A helical minibinder against an OmpH-like protein

An arginine projects from one helix of a bacterial OmpH-like outer membrane protein, offering a positive charge and hydrogen-bond donors to a partner. It belongs to an extended site in which polar side chains mingle with the leucines and valines of helices and strands.

Target sequence: MVVLSTFLLAGCGRPAVGVVDTQRVLNESVLALSYQKQLNDREKLMAAELSIAAQRLDRRALEQQRLAYLRELQQLRAELEERLNRRLREVVEEVARKERVRVVLVKSAAVVGGKDLTDQVLEKLR

Starting binder sequence: DEEEEMKALRKKYEKLKKKALKKAEEGGDDDEELLRYALLLLFAEFFLELHSRGSEYEEKIRSA

Modelled complex:
């Protein structure tokens, strides 16, 4: 049993704990949505190019082109993830410092407690 | 499969999050270590979710 009483007992003092809703940050951040759009646009272009290439390339050449596109898309994803994670660290640490929270956790839908920092994170990520 | 491994990892992750929340509100002597663990867990969850979302585009290319 996830024990709400456990968190109530731990919540006797002023909260030093902040929580961040990762789903909201990723769904609502302009920066995160921009990165998702870049991946989506690149994938759609690659898919279209593979469809055209299938008309002219034999099976082996087409597979080599597909693997090259897969590697390119993987590299783009990794680069955008690193940029977003770096910015997220900067913002979360800044908001935590400003709000004097000692611990920042992922917000859980089943758990109550902690100061919700999500709106402040989203504002600085815009 | 991969989806079940991700569910197991998330379940362990949520248990650790609840434990860290309880410990932080108690105000123990290990506050600096708890802060590092909590931030590591937060950014690990961001990474896992970003990876899951981004890899969907790769799967479309793999199956195209």
């Amino acid at each position: 049993m996830v024990v709400l009483s456990t968190f109530l007992l731990a919540g006797c003092g002023r909260p030093a704990v902040g929580v961040v809703d990762t789903q909201r940050v990723l769904n609502e951040s302009v920066l995160a949505l921009s990165y998702q759009k870049q991946l989506n646009d690149r994938e759609k272009l690659m898919a279209a190019e593979l469809s055209i290439a299938a008309q002219r390339l034999d099976r082996r050449a087409l597979e080599q082109q597909r693997l090259a596109y897969l590697r390119e898309l993987q590299q783009l994803r990794a680069e955008l993830e690193e940029r977003l994670n770096r910015r997220l660290r900067e913002v979360v640490e800044e908001v935590a410092r400003k709000e004097r929270v000692r611990v920042v956790l992922v917000k859980s839908a089943a758990v109550v407690g902690g100061k919700d920092l999500t709106d402040q994170v989203l504002e600085k990520l815009r | 499969d991969e989806e079940e491994e991700m569910k197991a990892l998330r379940k362990k992750y949520e248990k650790l999050k609840k434990k860290a929340l309880k410990k932080a509100e108690e105000g123990g002597d290990d506050d600096e270590e708890l802060l590092r663990y909590a931030l590591l867990l937060l950014f690990a969850e961001f990474f896992l979710e970003l990876h899951s979302r981004g890899s969907e585009y790769e799967e479309k290319i793999r199956s195209a």

The binder has 64 residues and meets the site mainly through its second helix. All structures here are computed, and so is every judgment that a change strengthens, weakens or preserves binding. Each variant makes two replacements in the best design so far, initially the starting binder, and is carried forward only if it is predicted to be better.

The first variant combines Leu39Val and Phe47Gln. Binder Leu39 grazes target Val104, and Phe47 lies lightly against target Glu81 and Asn85. In our computational screen, the pair is predicted to weaken binding. Val39 rests against target Arg89 and Gln47 only brushes Asn85, while binder Phe43 loses target Val92. Smaller side chains may support the neighboring contacts less well, though either replacement could be responsible.

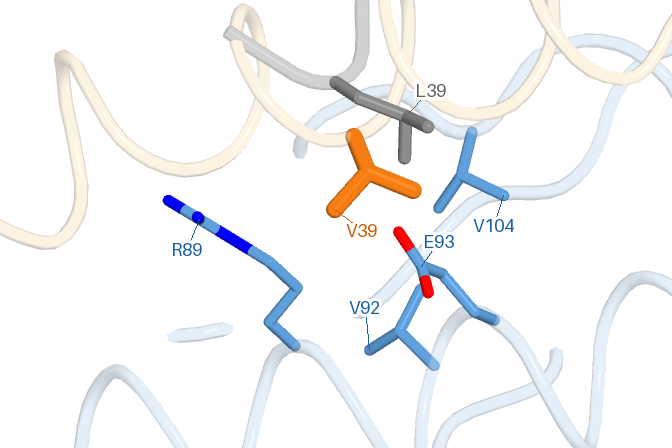
Leu39Val near target Arg89, Val92, Glu93 and Val104, with the old side chain gray, the new one orange and target residues blue. Throughout, dashed lines are the polar contacts of just the one model drawn; the text goes by what most predictions agree on, which may be fewer bonds.

Next come Lys17Glu and Leu42Ala. Lys17 skims target Ser108, whereas Leu42 nestles among target Val20, Val92, Val104 and Val106. Introduce these and what you get is a predicted decline in binding. Glu17 finds no lasting partner, and Ala42 makes only glancing contacts. A methyl group probably leaves this valine-lined patch underfilled.

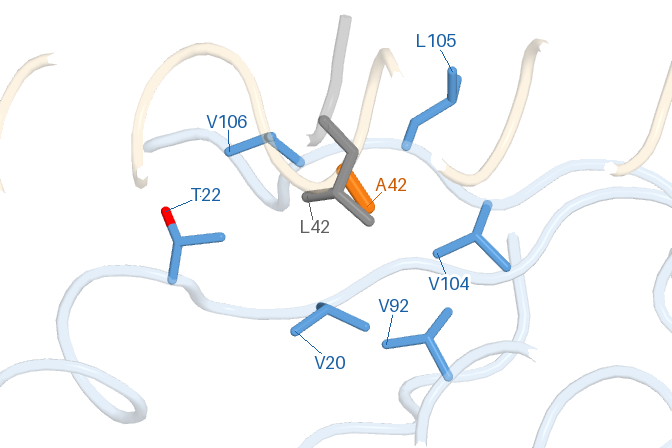
Leu42Ala with target Val20, Thr22, Val92 and Val104 to Val106.

His51Asn and Arg53Gln alter two polar residues. His51 hydrogen-bonds to target Arg77 and, through a backbone contact, to Glu81; Arg53 bonds to target Gln23 and Asn27 and leans on Leu26. Relative to the starting design, the pair is likely detrimental to binding. The variant cannot be placed reliably on the target, so its contacts offer no explanation.

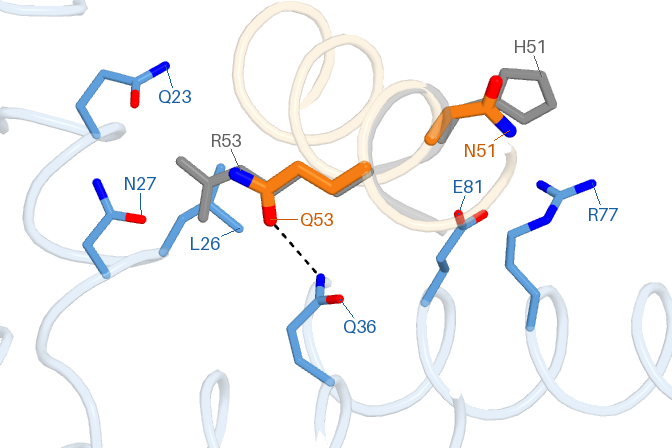
Arg53Gln and His51Asn with target Gln23, Leu26, Asn27, Gln36, Arg77 and Glu81.

Leu42Phe puts a ring in the valine patch, and Glu58Ala removes a side chain that lies along target Leu70, Leu73 and Gln74 and forms a salt bridge with Arg77. The computation predicts weaker binding. Phe42 keeps the valines and adds target Thr22 and Leu105, but Ala58 scarcely reaches the target. The lost salt bridge is a plausible cause, although the ring may also disturb the fit, since binder Ala38 leaves target Leu105.

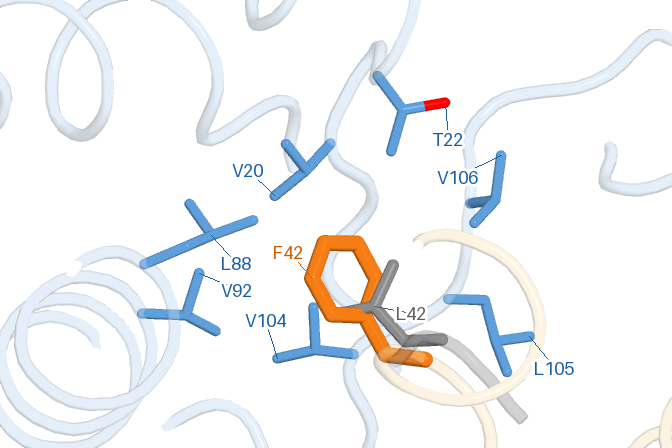
Leu42Phe with target Val20, Thr22, Leu88, Val92 and Val104 to Val106.

The next variant carries Lys18Ala and Ile61Asn. Lys18 has no stable target contact, while Ile61 sits among target Glu43, Met46, Ala47, Leu50 and Leu70. Make both replacements and the predicted result is a large decline in binding, with no dependable model of the complex. Ile61Asn is the likelier cause, because an amide in these greasy surroundings would give up water without finding good hydrogen-bond partners.

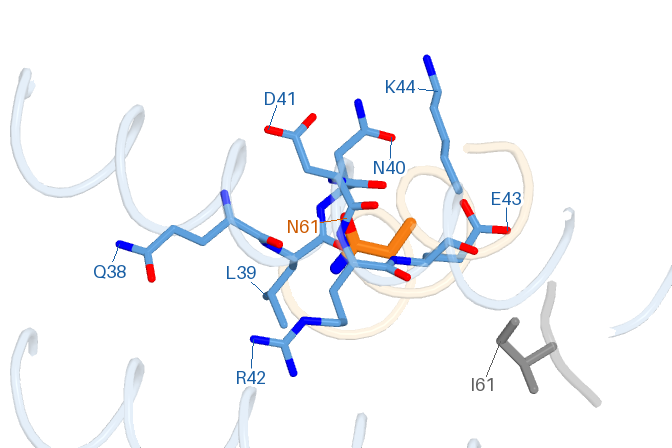
Ile61Asn, with the variant laid onto the earlier design's pose and target residues Gln38 to Lys44 drawn.

Leu40Glu changes a residue with no regular target partner, and Ala64Gln changes the binder's last residue, which makes a backbone hydrogen bond with target Arg66. Together they are likely beneficial for binding, and this variant becomes the best design so far. Glu40 stays clear of the target, but Gln64 lies against target Ala47 and Leu50 and hydrogen-bonds to the Ala47 backbone. The longer side chain may secure the end of the binder, though exchanging a leucine for a water-friendly glutamate could also contribute.

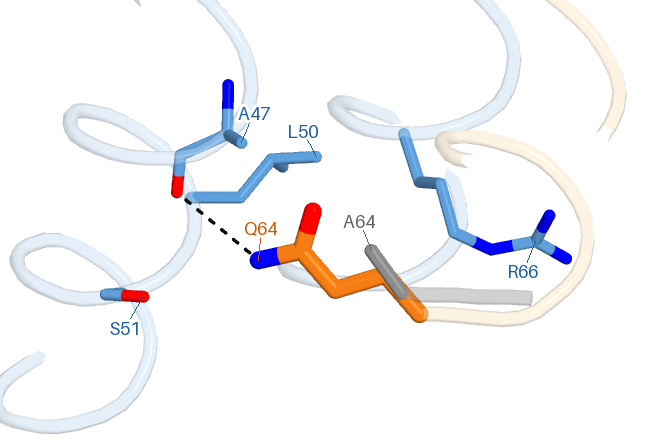
Ala64Gln with target Ala47, Leu50, Ser51 and Arg66.

Glu45Ile and Phe46Met follow. In the current model, Glu45 hydrogen-bonds to target Thr22 and Ser108 and touches Val106, while Phe46 covers target Thr22, Val25, Leu26, Leu84, Asn85 and Leu88. In our screen, the pair is predicted to leave binding about unchanged, and it is not kept. Ile45 loses hold of the target, whereas Met46 retains Thr22, Val25, Leu26 and Leu88. Flexible, nonpolar methionine seems able to stand in for the ring, and the Glu45 hydrogen bonds appear dispensable in this combination.

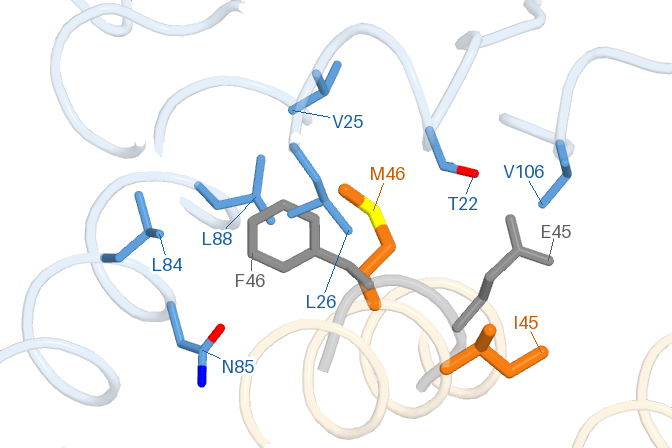
Phe46Met and Glu45Ile with target Thr22, Val25, Leu26, Leu84, Asn85, Leu88 and Val106.

Leu42Val shortens the residue now touching target Val20, Val92 and Val106, and Glu49Leu removes a charge beside target Leu26. Introduce them and what you get is no appreciable shift in predicted binding, so the best design so far stands. Val42 moves to target Val104 and Leu105, Leu49 spreads over target Thr22, Gln23 and Leu26, and binder Tyr13 reaches the same strand as Val42. These gains may offset the poorer reach of valine.

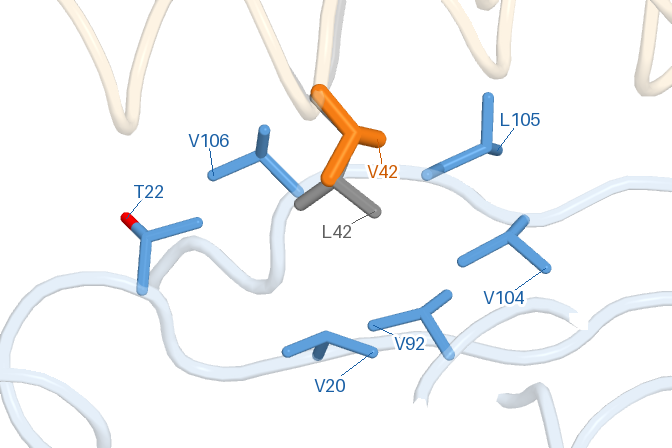
Leu42Val with target Val20, Thr22, Val92 and Val104 to Val106.

Leu35His replaces a contact with target Val103, and Arg53Ala removes the side chain bonded to target Gln23 and Asn27. The pair is likely neutral for binding and is not carried forward. His35 hydrogen-bonds to the backbone of target Arg102 and Val104, while Ala53 only skims the surface. Either the new bonds compensate for the old, or Arg53 contributes little. Both readings caution against blaming position 53 alone for the earlier His51Asn and Arg53Gln result.

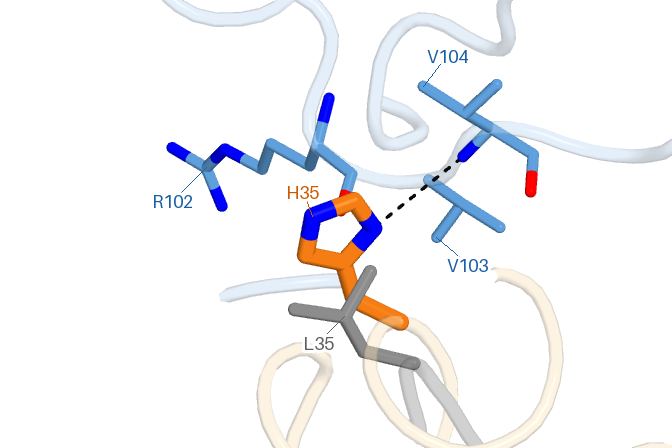
Leu35His with target Arg102, Val103 and Val104.

Ala20Val enlarges a residue with no persistent target contact, and Ile61Leu reshapes the one lodged among target Glu43, Met46, Ala47, Leu50 and Leu70. Our screen predicts stronger binding, and both replacements are kept. Binder Val20 just reaches target Leu105. Leu61 keeps the nonpolar neighbors and trades target Glu43 for Tyr69. Leucine branches farther from the backbone and favors helices more than isoleucine, which may improve the fit. Read alongside Ile61Asn, this suggests a pocket that prefers hydrocarbon, although neither replacement is tested alone.

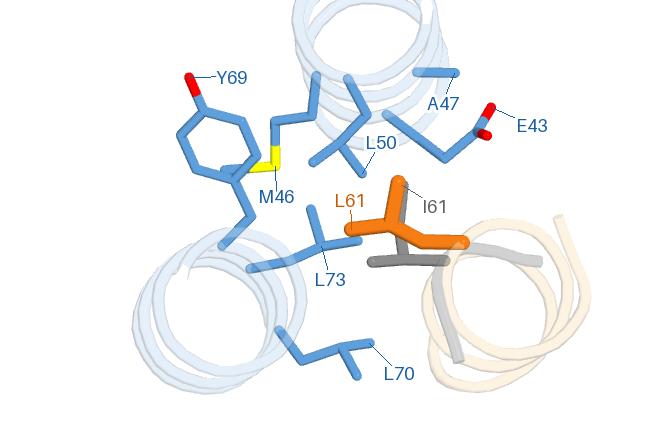
Ile61Leu with target Glu43, Met46, Ala47, Leu50, Tyr69, Leu70 and Leu73.

Glu2Asp shortens a residue that now forms a salt bridge with target Arg77, and Phe47Met replaces the ring hovering near target Glu81 and Asn85. With these comes a predicted decline in binding. Asp2 keeps the bridge and Met47 rests on Asn85, so the local contacts do not explain the result. Still, both variants lacking Phe47 fare worse, hinting that the ring matters more than its light touch suggests.

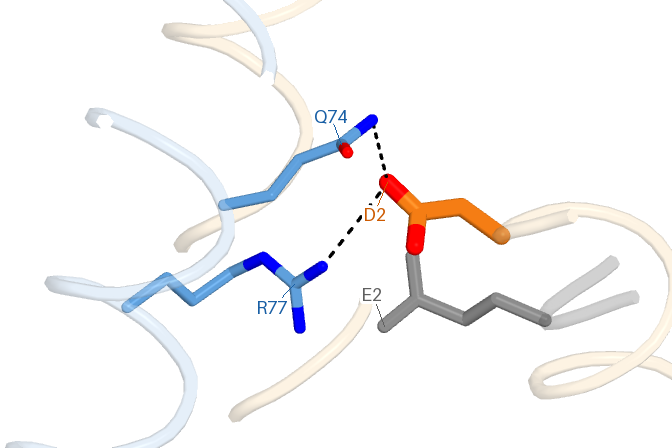
Glu2Asp with target Gln74 and Arg77.

Leu42Ile and Glu58Asp are conservative replacements, one against target Val20, Val92 and Val106, the other beside target Leu70, Leu73, Gln74 and Arg77. Relative to the best design so far, they are likely detrimental to binding. Ile42, like valine, gives up Val20 and Val92 and settles on target Val104, Leu105 and Val106. Asp58 retains the salt bridge and bonds to Gln74 but loses Leu73. Preserving chemical class is apparently not enough when shape and reach change.

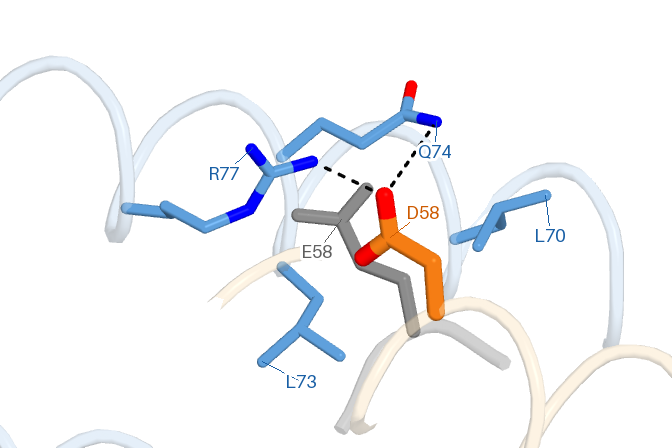
Glu58Asp with target Leu70, Leu73, Gln74 and Arg77.

The next variant pairs Phe43Met with Glu45Met. Phe43 lies against target Leu88, Arg89 and Val92, and Glu45 bonds to target Thr22 and Ser108. The pair is computed to weaken binding. Met43 no longer reaches Val92, Met45 keeps only target Val106, and binder Leu42 slips off target Val20. Since an earlier variant tolerates losing the Glu45 bonds, the missing ring at 43 is the more plausible cause.

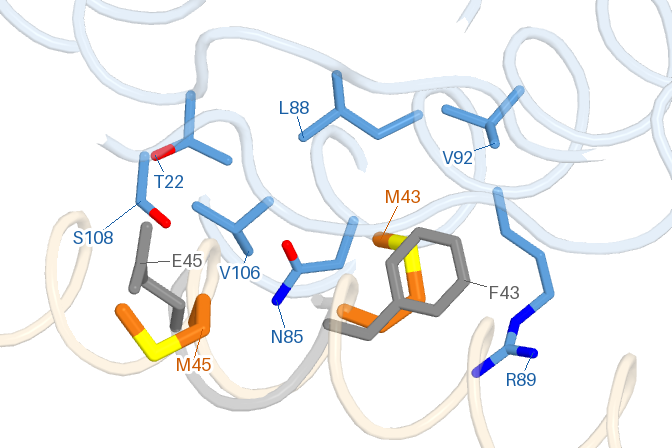
Phe43Met and Glu45Met with target Thr22, Asn85, Leu88, Arg89, Val92, Val106 and Ser108.

Leu34Ile alters a contact with target Val103, and Gly54Phe adds a side chain where the binder only grazes target Leu39 and Arg77. Introduce both and what you get is a predicted improvement in binding, making this the best design so far. Ile34 keeps Val103. Phe54 spans target Tyr35, Gln36, Leu39, Arg77 and Glu81, and nearby binder His51 gains a hydrogen bond to Glu81. The ring probably fills a vacant space, and removing glycine may also steady the helix.

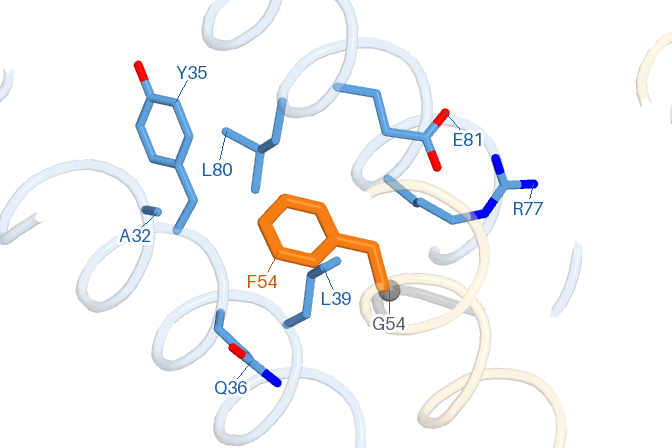
Gly54Phe with target Ala32, Tyr35, Gln36, Leu39, Arg77, Leu80 and Glu81.

Leu42Val and Glu49Leu return in this new setting, where Leu42 touches target Val20, Val92 and Val106, and Glu49 touches target Gln23 and Leu26. The pair is likely detrimental to binding. Val42 again loses Val20 and Val92, and Leu49 again reaches target Thr22, but the earlier gain by binder Tyr13 does not appear. Binder Phe43 and Phe46 also lose target Leu88 and Leu84, respectively. The effect of a pair evidently can depend on the rest of the design.

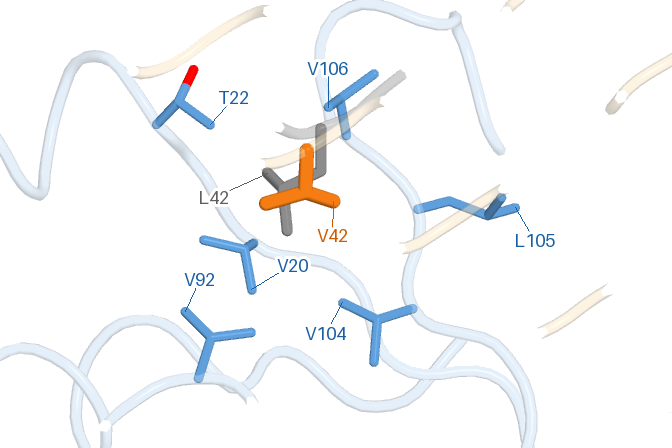
Leu42Val in the newer design, with target Val20, Thr22, Val92 and Val104 to Val106.

Glu45Asn shortens the partner of target Thr22 and Ser108, while Tyr57Ala removes a ring that hydrogen-bonds to target Gln36 and lies over Leu39, Asn40 and Glu43. In our screen, the pair is predicted to weaken binding. Asn45 still bonds to Thr22, but Ala57 retains only Leu39 and Glu43. The probable cost is the loss of tyrosine's broad face and its hydrogen bond.

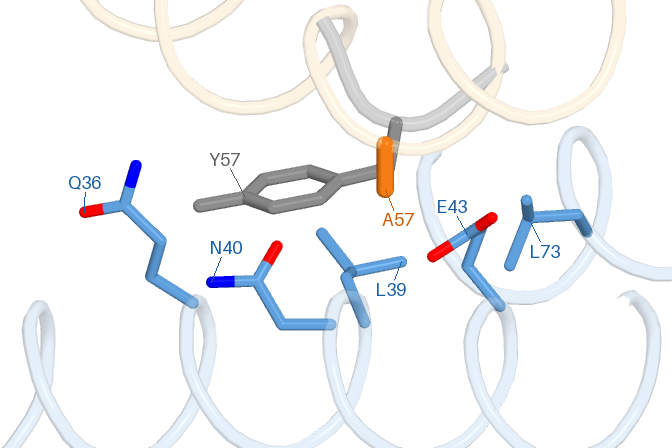
Tyr57Ala with target Gln36, Leu39, Asn40, Glu43 and Leu73.

The best design overall carries Ala20Val, Leu34Ile, Leu40Glu, Gly54Phe, Ile61Leu and Ala64Gln. It is predicted to bind far better than the starting binder, and its interface is modelled with confidence.

Final binder sequence: DEEEEMKALRKKYEKLKKKVLKKAEEGGDDDEEILRYALELLFAEFFLELHSRFSEYEEKLRSQ

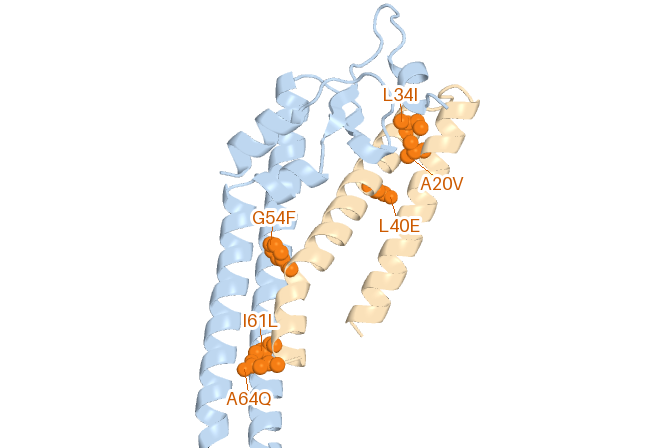
The whole final complex, with the target pale blue, the binder pale orange and side chains that differ from the start as orange spheres.

The predictions favor a long helix that fills the target's nonpolar patches and extends polar groups to their rims. At one end, they favor leucine at binder position 42 and phenylalanine at 43, around target Val20, Leu88, Val92 and Val106. Position 46 suits a large nonpolar side chain, and 47 appears to prefer its ring. Farther along, the favored residues are phenylalanine at 54, tyrosine at 57, and His51 and Glu58 beside target Arg77. At the far end, they are leucine at 61, against target Met46, Leu50 and Tyr69, and glutamine at 64, within reach of the target Ala47 backbone.

Binder positions 35, 45, 49 and 53 each accept a change in at least one combination. The predictions argue against a polar residue at 61, small or beta-branched residues at 42, and shorter side chains at 57 and 58. Because every replacement is judged with a partner, these preferences remain inferences about individual positions.